# Building a binder around one leucine

A leucine on a short helix of the target, an iron-sulfur cluster biosynthesis family protein, sits at the centre of this binding site. Beside it is a tyrosine, and nearby lie an acidic loop and a strand.

The target sequence is: MKIVWSPDAVQELRARYGSDIEAFRLVYDTEGCGCAVNGVPALWAVTESAPGEIRADSEPFVLWHDPRHALYFDETLRIDFRADTNSFRLASDNQIYTSRMVLADRREQAEPAAR

The starting minibinder is: SLPKKGVLEMFLGFARRVKKLGLPLSNKELYDILVAKVRNRFKDESEEEIQELLKVASSLFVFYFVMGVKSEEAVREFFRENFQ

Predicted starting complex, target first:
């Protein structure tokens, strides 16, 4: 999986999460756990990976994703920011996955405690 | 039709990804992912049209993954003969 971040997306994410933000997670909830809308991707600011996640080919941010969901997406994904709608878009050359990607800050939940 | 051609190209991209990634997924798991991709890609179409597109995807899946004919050229020929 490769992630292409538009310059506007990079600038906006740094504005929202700090100039030192390094990593995100692409979240795709197929099971309705309540963490994101079922079948709709979300982007979480994070400090480290969760168990079983792998790193995408991504610059300037590290992007963690679940390999079980990698096949849902085309190989190359674009994350753009649209100032006119104040929203992030996740798309490939073949489709738009969401025009209003949900963002969340999960850096303070870097590890779900053993439950 | 153009939507059915869209399913063909989506399927071929999916098959390339499966081959490249080498994930230990069953045919059922792969098929469930393919169904979800078709439904999301064509979510603005009627349920009747979505069902026709799922028949195309299912036929391509059986041909490629179940029968094991793992050639993009063969898949395109199969599509042309059966859905054009």
């Amino acid at each position: 999986m490769k992630i292409v971040w538009s310059p506007d997306a990079v600038q906006e994410l740094r504005a929202r999460y700090g100039s030192d933000i390094e990593a995100f997670r692409l979240v795709y909830d197929t099971e309705g756990c309540g963490c994101a809308v079922n079948g709709v991707p979300a982007l979480w600011a994070v400090t480290e990976s969760a168990p079983g996640e792998i790193r995408a080919d991504s610059e300037p941010f590290v992007l963690w994703h679940d390999p079980r969901h990698a096949l849902y997406f085309d190989e190359t994904l674009r994350i753009d920011f649209r100032a006119d709608t104040n929203s992030f878009r996740l798309a490939s050359d073949n489709q738009i996955y969401t025009s209003r990607m949900v963002l969340a800050d999960r850096r303070e939940q870097a590890e779900p405690a053993a439950r | 039709s153009l939507p059915k051609k869209g399913v063909l190209e989506m399927f071929l991209g999916f098959a390339r990804r499966v081959k490249k990634l080498g994930l230990p997924l069953s045919n059922k798991e792969l098929y469930d992912i393919l169904v979800a991709k078709v439904r999301n890609r064509f979510k603005d179409e009627s349920e009747e049209e979505i069902q026709e597109l799922l028949k195309v995807a299912s036929s391509l899946f059986v041909f490629y993954f179940v029968m094991g004919v793992k050639s993009e050229e063969a898949v395109r020929e199969f599509f042309r003969e059966n859905f054009q």

All structures and effects on binding here are computed, reflecting a prediction of the interface rather than a measurement.

That leucine is target L71, and the binder's first two helices and their connecting loop gather around it. Each step makes substitutions in the best binder so far, called the reference. Residues belong to the binder unless marked as the target's.

## Around target L71 and Y72

Do F14->E, V18->I and L21->G, all at first-helix positions resting against target L71, bring about stronger binding? No, predicted binding weakens sharply, and the binder cannot be placed reliably. Adding a charge and removing a leucine side chain probably spoil the greasy pocket around target L71.

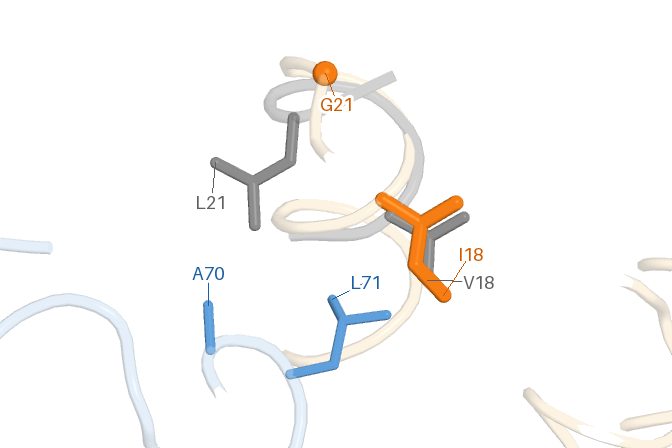
L21->G and V18->I overlaid on the earlier pose near target A70 and L71, with old side chains gray, new ones orange and target residues blue. In every panel, a dashed line is a polar contact in that particular model; some don't hold up in repeat predictions, and the text doesn't count them.

On the second helix, K37 hydrogen-bonds to the backbone of target L71 and Y72 and leans on that tyrosine. How does K37->N affect recognition of the target? Predicted recognition improves, and this becomes the reference.

N37 keeps the bond to target L71 and the tyrosine packing. F14 loses its contact, but N40 and the backbone of R41 now bond to target Q95, and K43 to the backbone of target I96. The shorter side chain may let the helix settle closer to the strand.

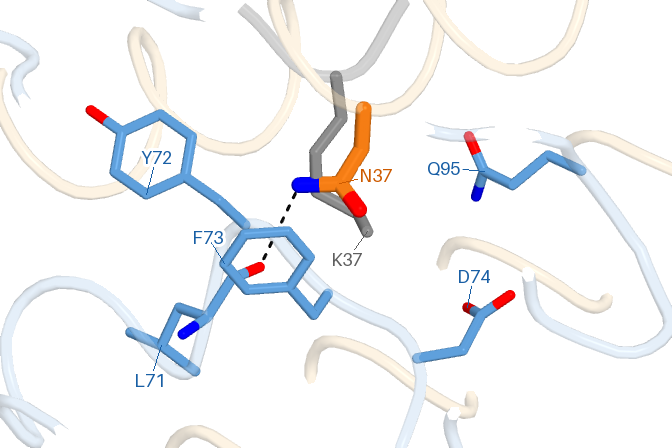
K37->N among target L71, Y72, F73, D74 and Q95.

In the connecting loop, L23 touches target P67 and L25 grazes target R68 and L71, while K43 in the next loop bonds to target I96. What happens to binding with L23->M, L25->Y and K43->L? It likely drops a long way, with no dependable bound structure. Leucine cannot make lysine's side-chain hydrogen bond, which may be part of the cost.

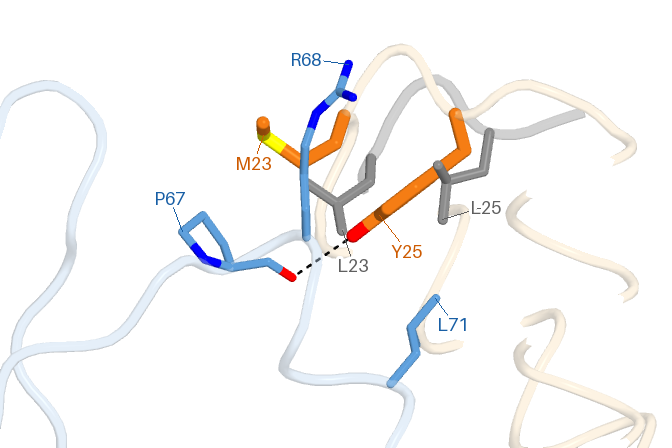
L23->M and L25->Y beside target P67, R68 and L71.

L21 lies against target L71, while N37 and N40 bond to target L71 and Q95, respectively. What's the verdict on L21->V, N37->Q and N40->Q? Strongly unfavourable, with much weaker predicted binding and no settled placement. Each substitution preserves chemistry but alters length, so reach may matter at one or more of these positions.

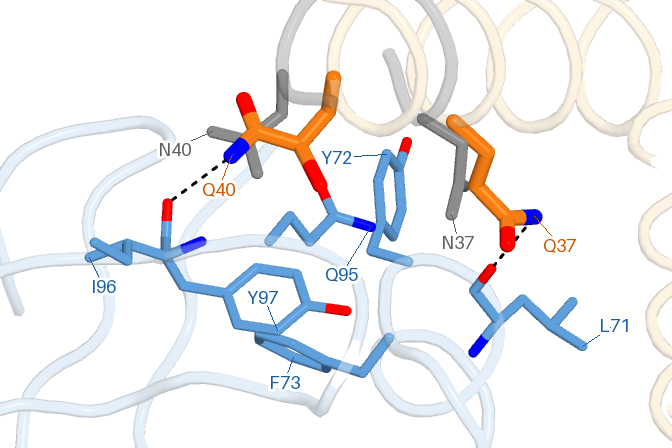
N37->Q and N40->Q with target L71, Y72, Q95, I96 and Y97.

L23 meets target P67, A36 meets target Y72, and R41 lies along target N94 and Q95. Does a variant with L23->Q, A36->W and R41->L retain less affinity than the reference? Yes, it is predicted to retain far less. Its position is uncertain, but tryptophan could be too bulky for a space that alanine fits.

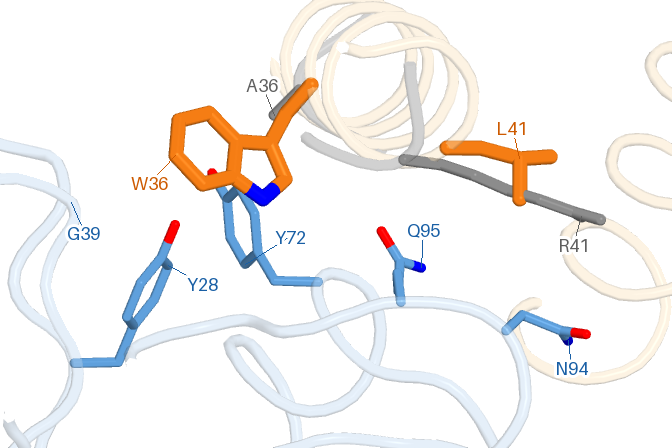
A36->W and R41->L near target Y72, N94 and Q95.

## The acidic loop and the strand

R17, on the first helix, bonds to the backbone of target F73 and rests against target E75. Is binding increased, decreased or unchanged by R17->D? Greatly decreased, in a prediction that finds no convincing complex. A short, negative side chain probably both misses the backbone and repels target D74 and E75.

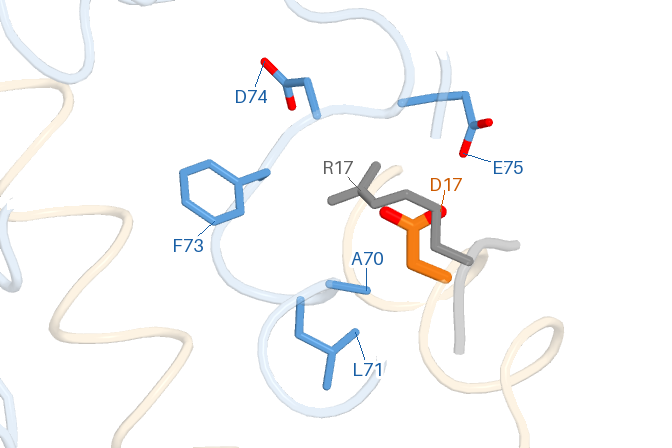
R17->D facing target F73, D74 and E75.

L23 contacts target P67, L25 skims target R68 and L71, and N40 bonds to target Q95. Do L23->R, L25->Y and N40->M strengthen binding? No, modelled binding is much weaker.

R23 still touches target P67, Y25 and F14 pack against target L71, and M40 reaches target Y97. However, the bond from position 40 is gone, and N37 slips off target Y72. The added packing may not make up for those losses.

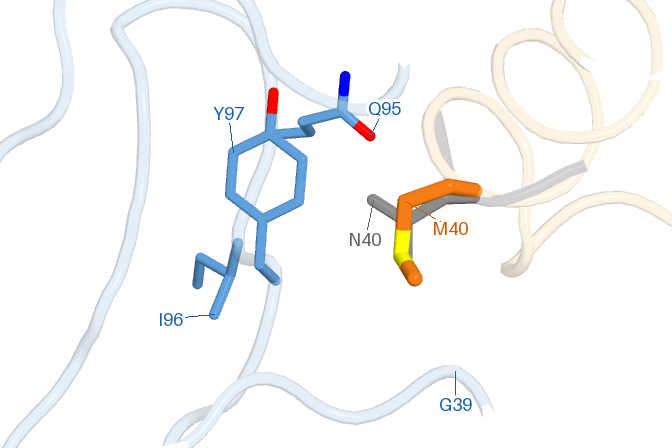
N40->M beside target Q95, I96 and Y97.

L21 sits on target L71, L25 brushes target R68 and L71, and F63 on the third helix has no lasting contact. What do L21->I, L25->F and F63->K do for recognition? It looks essentially the same in the prediction, so the reference stays. I21 holds its contact and F25 presses on target R68 and L71, but N37 loses its packing with target Y72. Gains and losses may cancel.

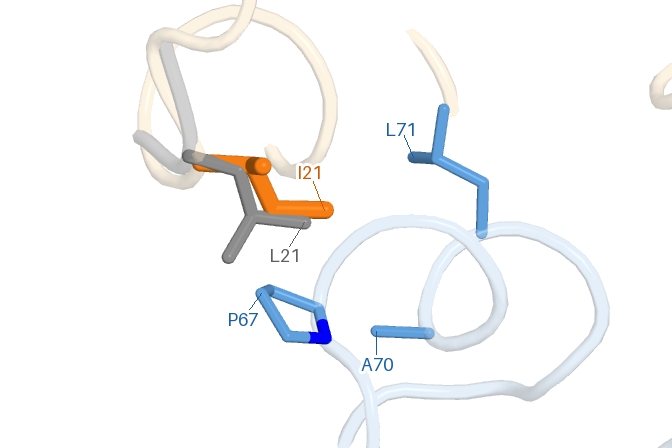
L21->I near target P67, A70 and L71.

What happens when L25->F, at that light contact with target R68 and L71, comes with N40->Q, at a partner of target Q95, and R80->K, off the interface? Binding likely goes up, and all three substitutions enter the reference.

F25 again packs against target R68 and L71. Q40 keeps the bond to target Q95, adds one to the backbone of target I96 and touches target Y97. F14 regains target L71, and L21 picks up target A70. The longer amide plausibly suits the strand, though this step does not isolate it.

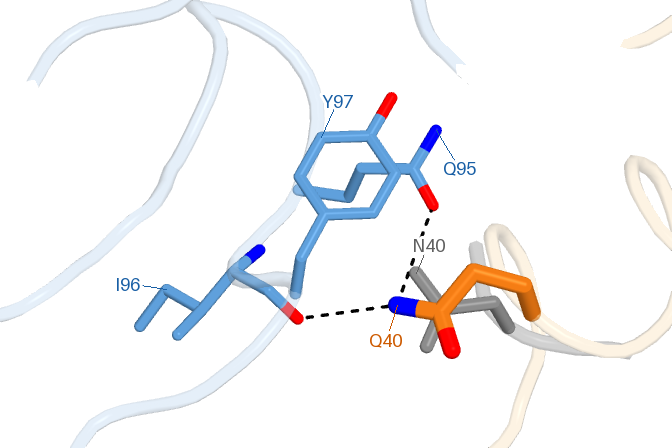
N40->Q along target Q95, I96 and Y97.

L23 touches target P67, Q40 spans target Q95 to Y97, and A57 has no steady partner on the target. What's the verdict on L23->E, Q40->N and A57->L? Very unfavourable for predicted binding, with no trustworthy pose. Asparagine served at position 40 in earlier references, so the new charge near target P67 or the added bulk at position 57 may contribute.

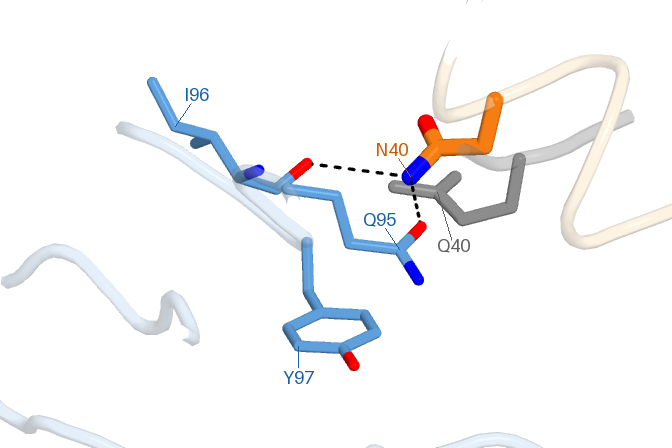
Q40->N next to target Q95, I96 and Y97.

V18 contacts target L71, L23 contacts target P67, and R41 packs and hydrogen-bonds with target N94 and Q95. Do V18->L, L23->K and R41->N leave less affinity? Yes, far less is expected, and the binder finds no clear seat. Charging the loop or shortening the side chain that faces the strand could be responsible.

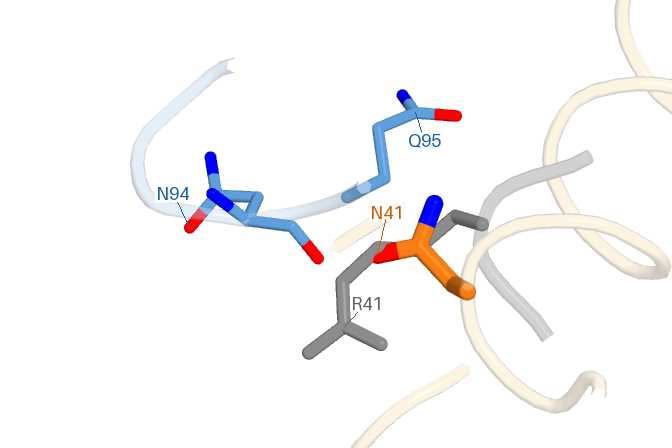
R41->N beside target N94 and Q95.

## The target helix from R68 to Y72

V18 rests on target L71, whereas E49 and V66 on the third helix make no sustained contact. Is binding increased, decreased or unchanged by V18->L, E49->M and V66->I? Increased, by prediction, and the trio is carried forward.

L18 still meets target L71. R17 gains a bond to that residue's backbone and the backbone of P24 bonds to target R68, while R41 gives up its bond to target N94. Leucine may fill the pocket more snugly, though the other substitutions could act through the fold.

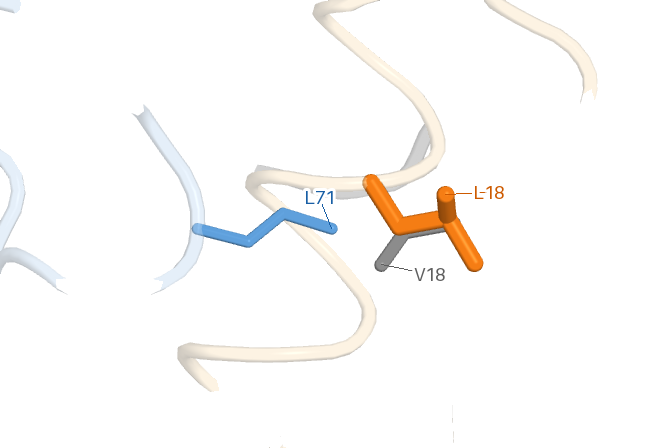
V18->L against target L71.

E29 forms a salt bridge with target R68, I33 covers target L71 and Y72, and R41 lines target N94 and Q95. Do E29->P, I33->K and R41->N produce stronger binding? No, computed binding falls steeply, leaving the pose unresolved. Proline cannot keep the salt bridge, and lysine probably fits poorly against hydrophobic side chains.

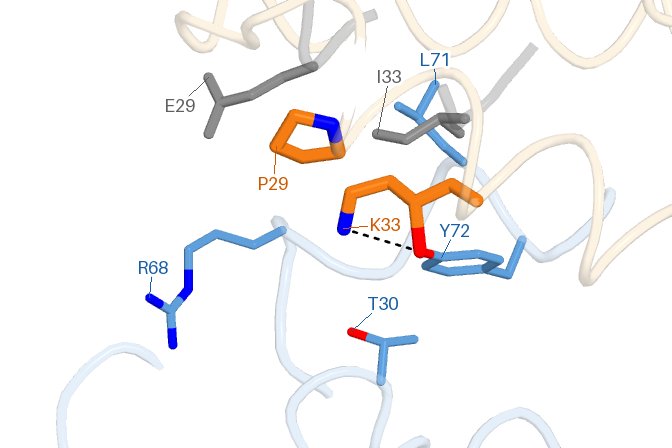
I33->K and E29->P near target R68, L71 and Y72.

I33 touches target L71 and Y72, A36 touches the same tyrosine, and K43 bonds to target I96. How does recognition respond to I33->Y, A36->M and K43->N? It suffers badly in the prediction, and no reliable arrangement emerges. The larger side chains may crowd the target helix.

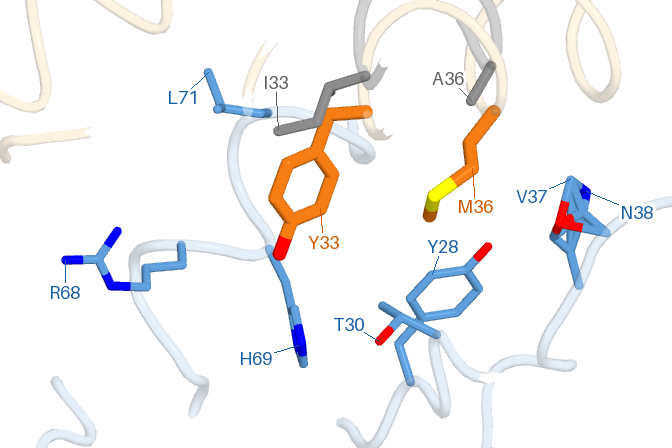
I33->Y and A36->M with target residues including R68, H69 and L71.

## The rim of the pocket

R17 bonds to the backbone of target L71 and F73, P24 to target R68, and Q40 to target Q95 and I96. What becomes of binding with R17->I, P24->W and Q40->S? It likely goes far down, with no credible docking. Isoleucine lacks arginine's hydrogen-bonding group, and serine is probably too short to span the strand.

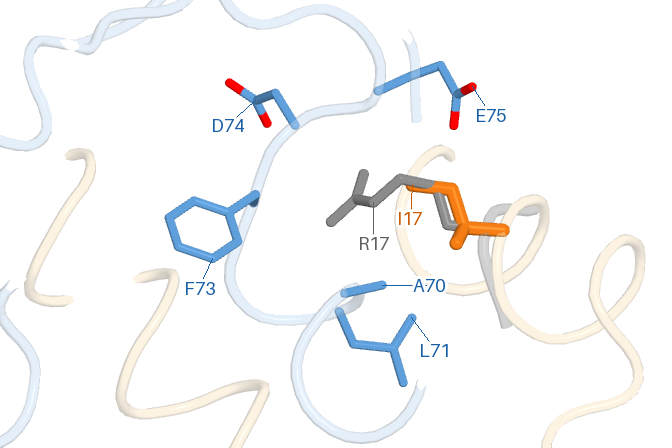
R17->I overlaid on the earlier pose near target L71, F73, D74 and E75.

Besides making those backbone bonds, R17 lies against target D74 and E75. What's the verdict on R17->N alone? Unfavourable, with weaker predicted binding.

N17 retains only its contacts with target F73 and E75. R16 forms a salt bridge with target E75 and N37 returns to target Y72, but Q40 loses its hydrogen bonds and its contact with target Y97. Arginine's length and charge may help position the whole binder.

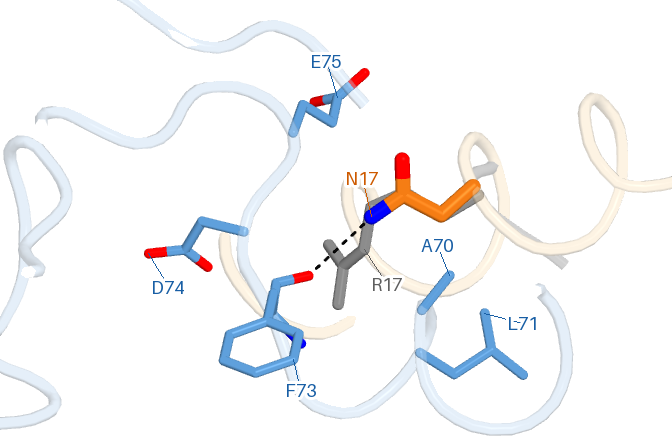
R17->N among target L71, F73, D74 and E75.

F25 presses on target R68 and L71, while M49 and F63 lack regular target contacts. Does the F25->L, M49->K and F63->L variant retain less affinity? Yes, it is predicted to retain less. L25 only grazes target L71, and P24 loses its bond to target R68. The aromatic ring may steady this loop, although the other substitutions could also matter.

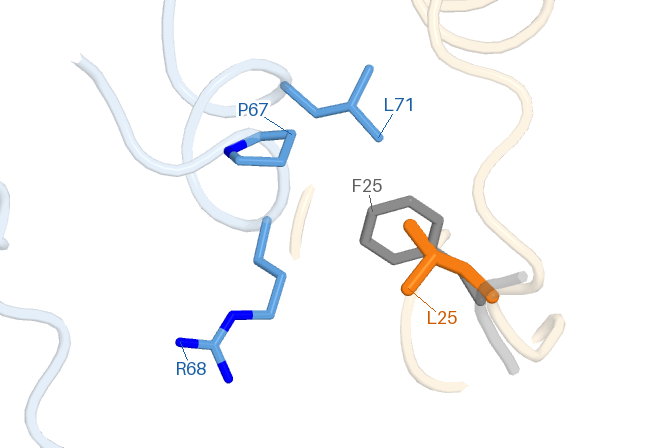
F25->L beside target P67, R68 and L71.

L21 nestles against target P67, A70 and L71, N37 bonds to the backbone of target L71, and Q40 holds the strand. Is binding increased, decreased or unchanged by L21->E, N37->W and Q40->F? Heavily decreased, as computed, with no well-defined complex. A charge in the pocket and large rings in place of amides probably mismatch both surfaces.

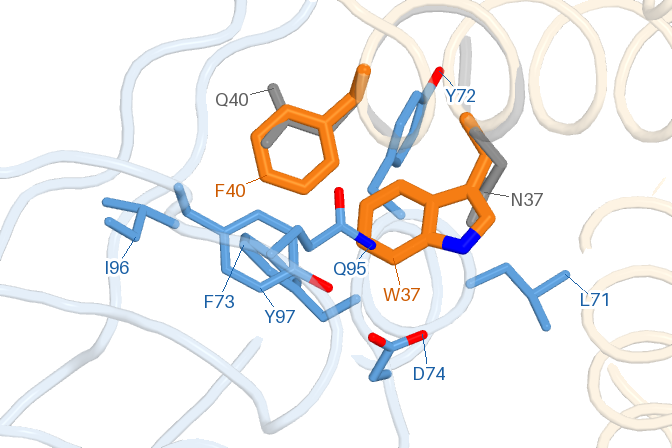
Q40->F and N37->W overlaid on the earlier pose near target L71, Y72, Q95, I96 and Y97.

## The whole interface

The best design carries V18->L, L25->F, K37->N, N40->Q, E49->M, V66->I and R80->K. Its interface is confidently modelled, and its predicted binding is far better than that of the start.

Its sequence is: SLPKKGVLEMFLGFARRLKKLGLPFSNKELYDILVANVRQRFKDESEEMIQELLKVASSLFVFYFIMGVKSEEAVREFFKENFQ

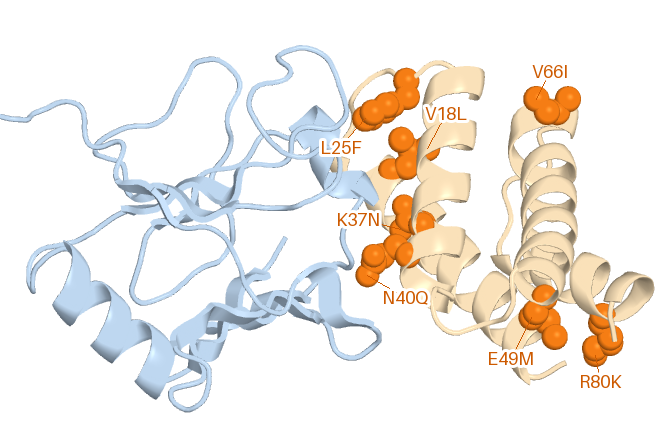
The final complex, with the target pale blue, the binder pale orange and side chains that differ from the start as orange spheres.

The predictions favour a hydrophobic pocket for target L71, built from F14, L18, L21, F25 and I33, with L23 on target P67 and a small A36 against target Y72. Around it they favour polar side chains of suitable length. Single substitutions give the clearest support, for a long, positive R17 by the acidic loop and a short amide, N37, at the backbone of target L71. Q40, R41 and K43 hold the target's N94 to Y97 stretch, while K20 and E29 pair with target E75 and R68, respectively.

The predictions argue against shortening R17, especially to an acid. They also disfavour charges in the pocket or at position 23, bulky residues at 33, 36 and 37, and loss of the polar contacts along the strand, though those warnings come from combined substitutions and are less certain for any one position.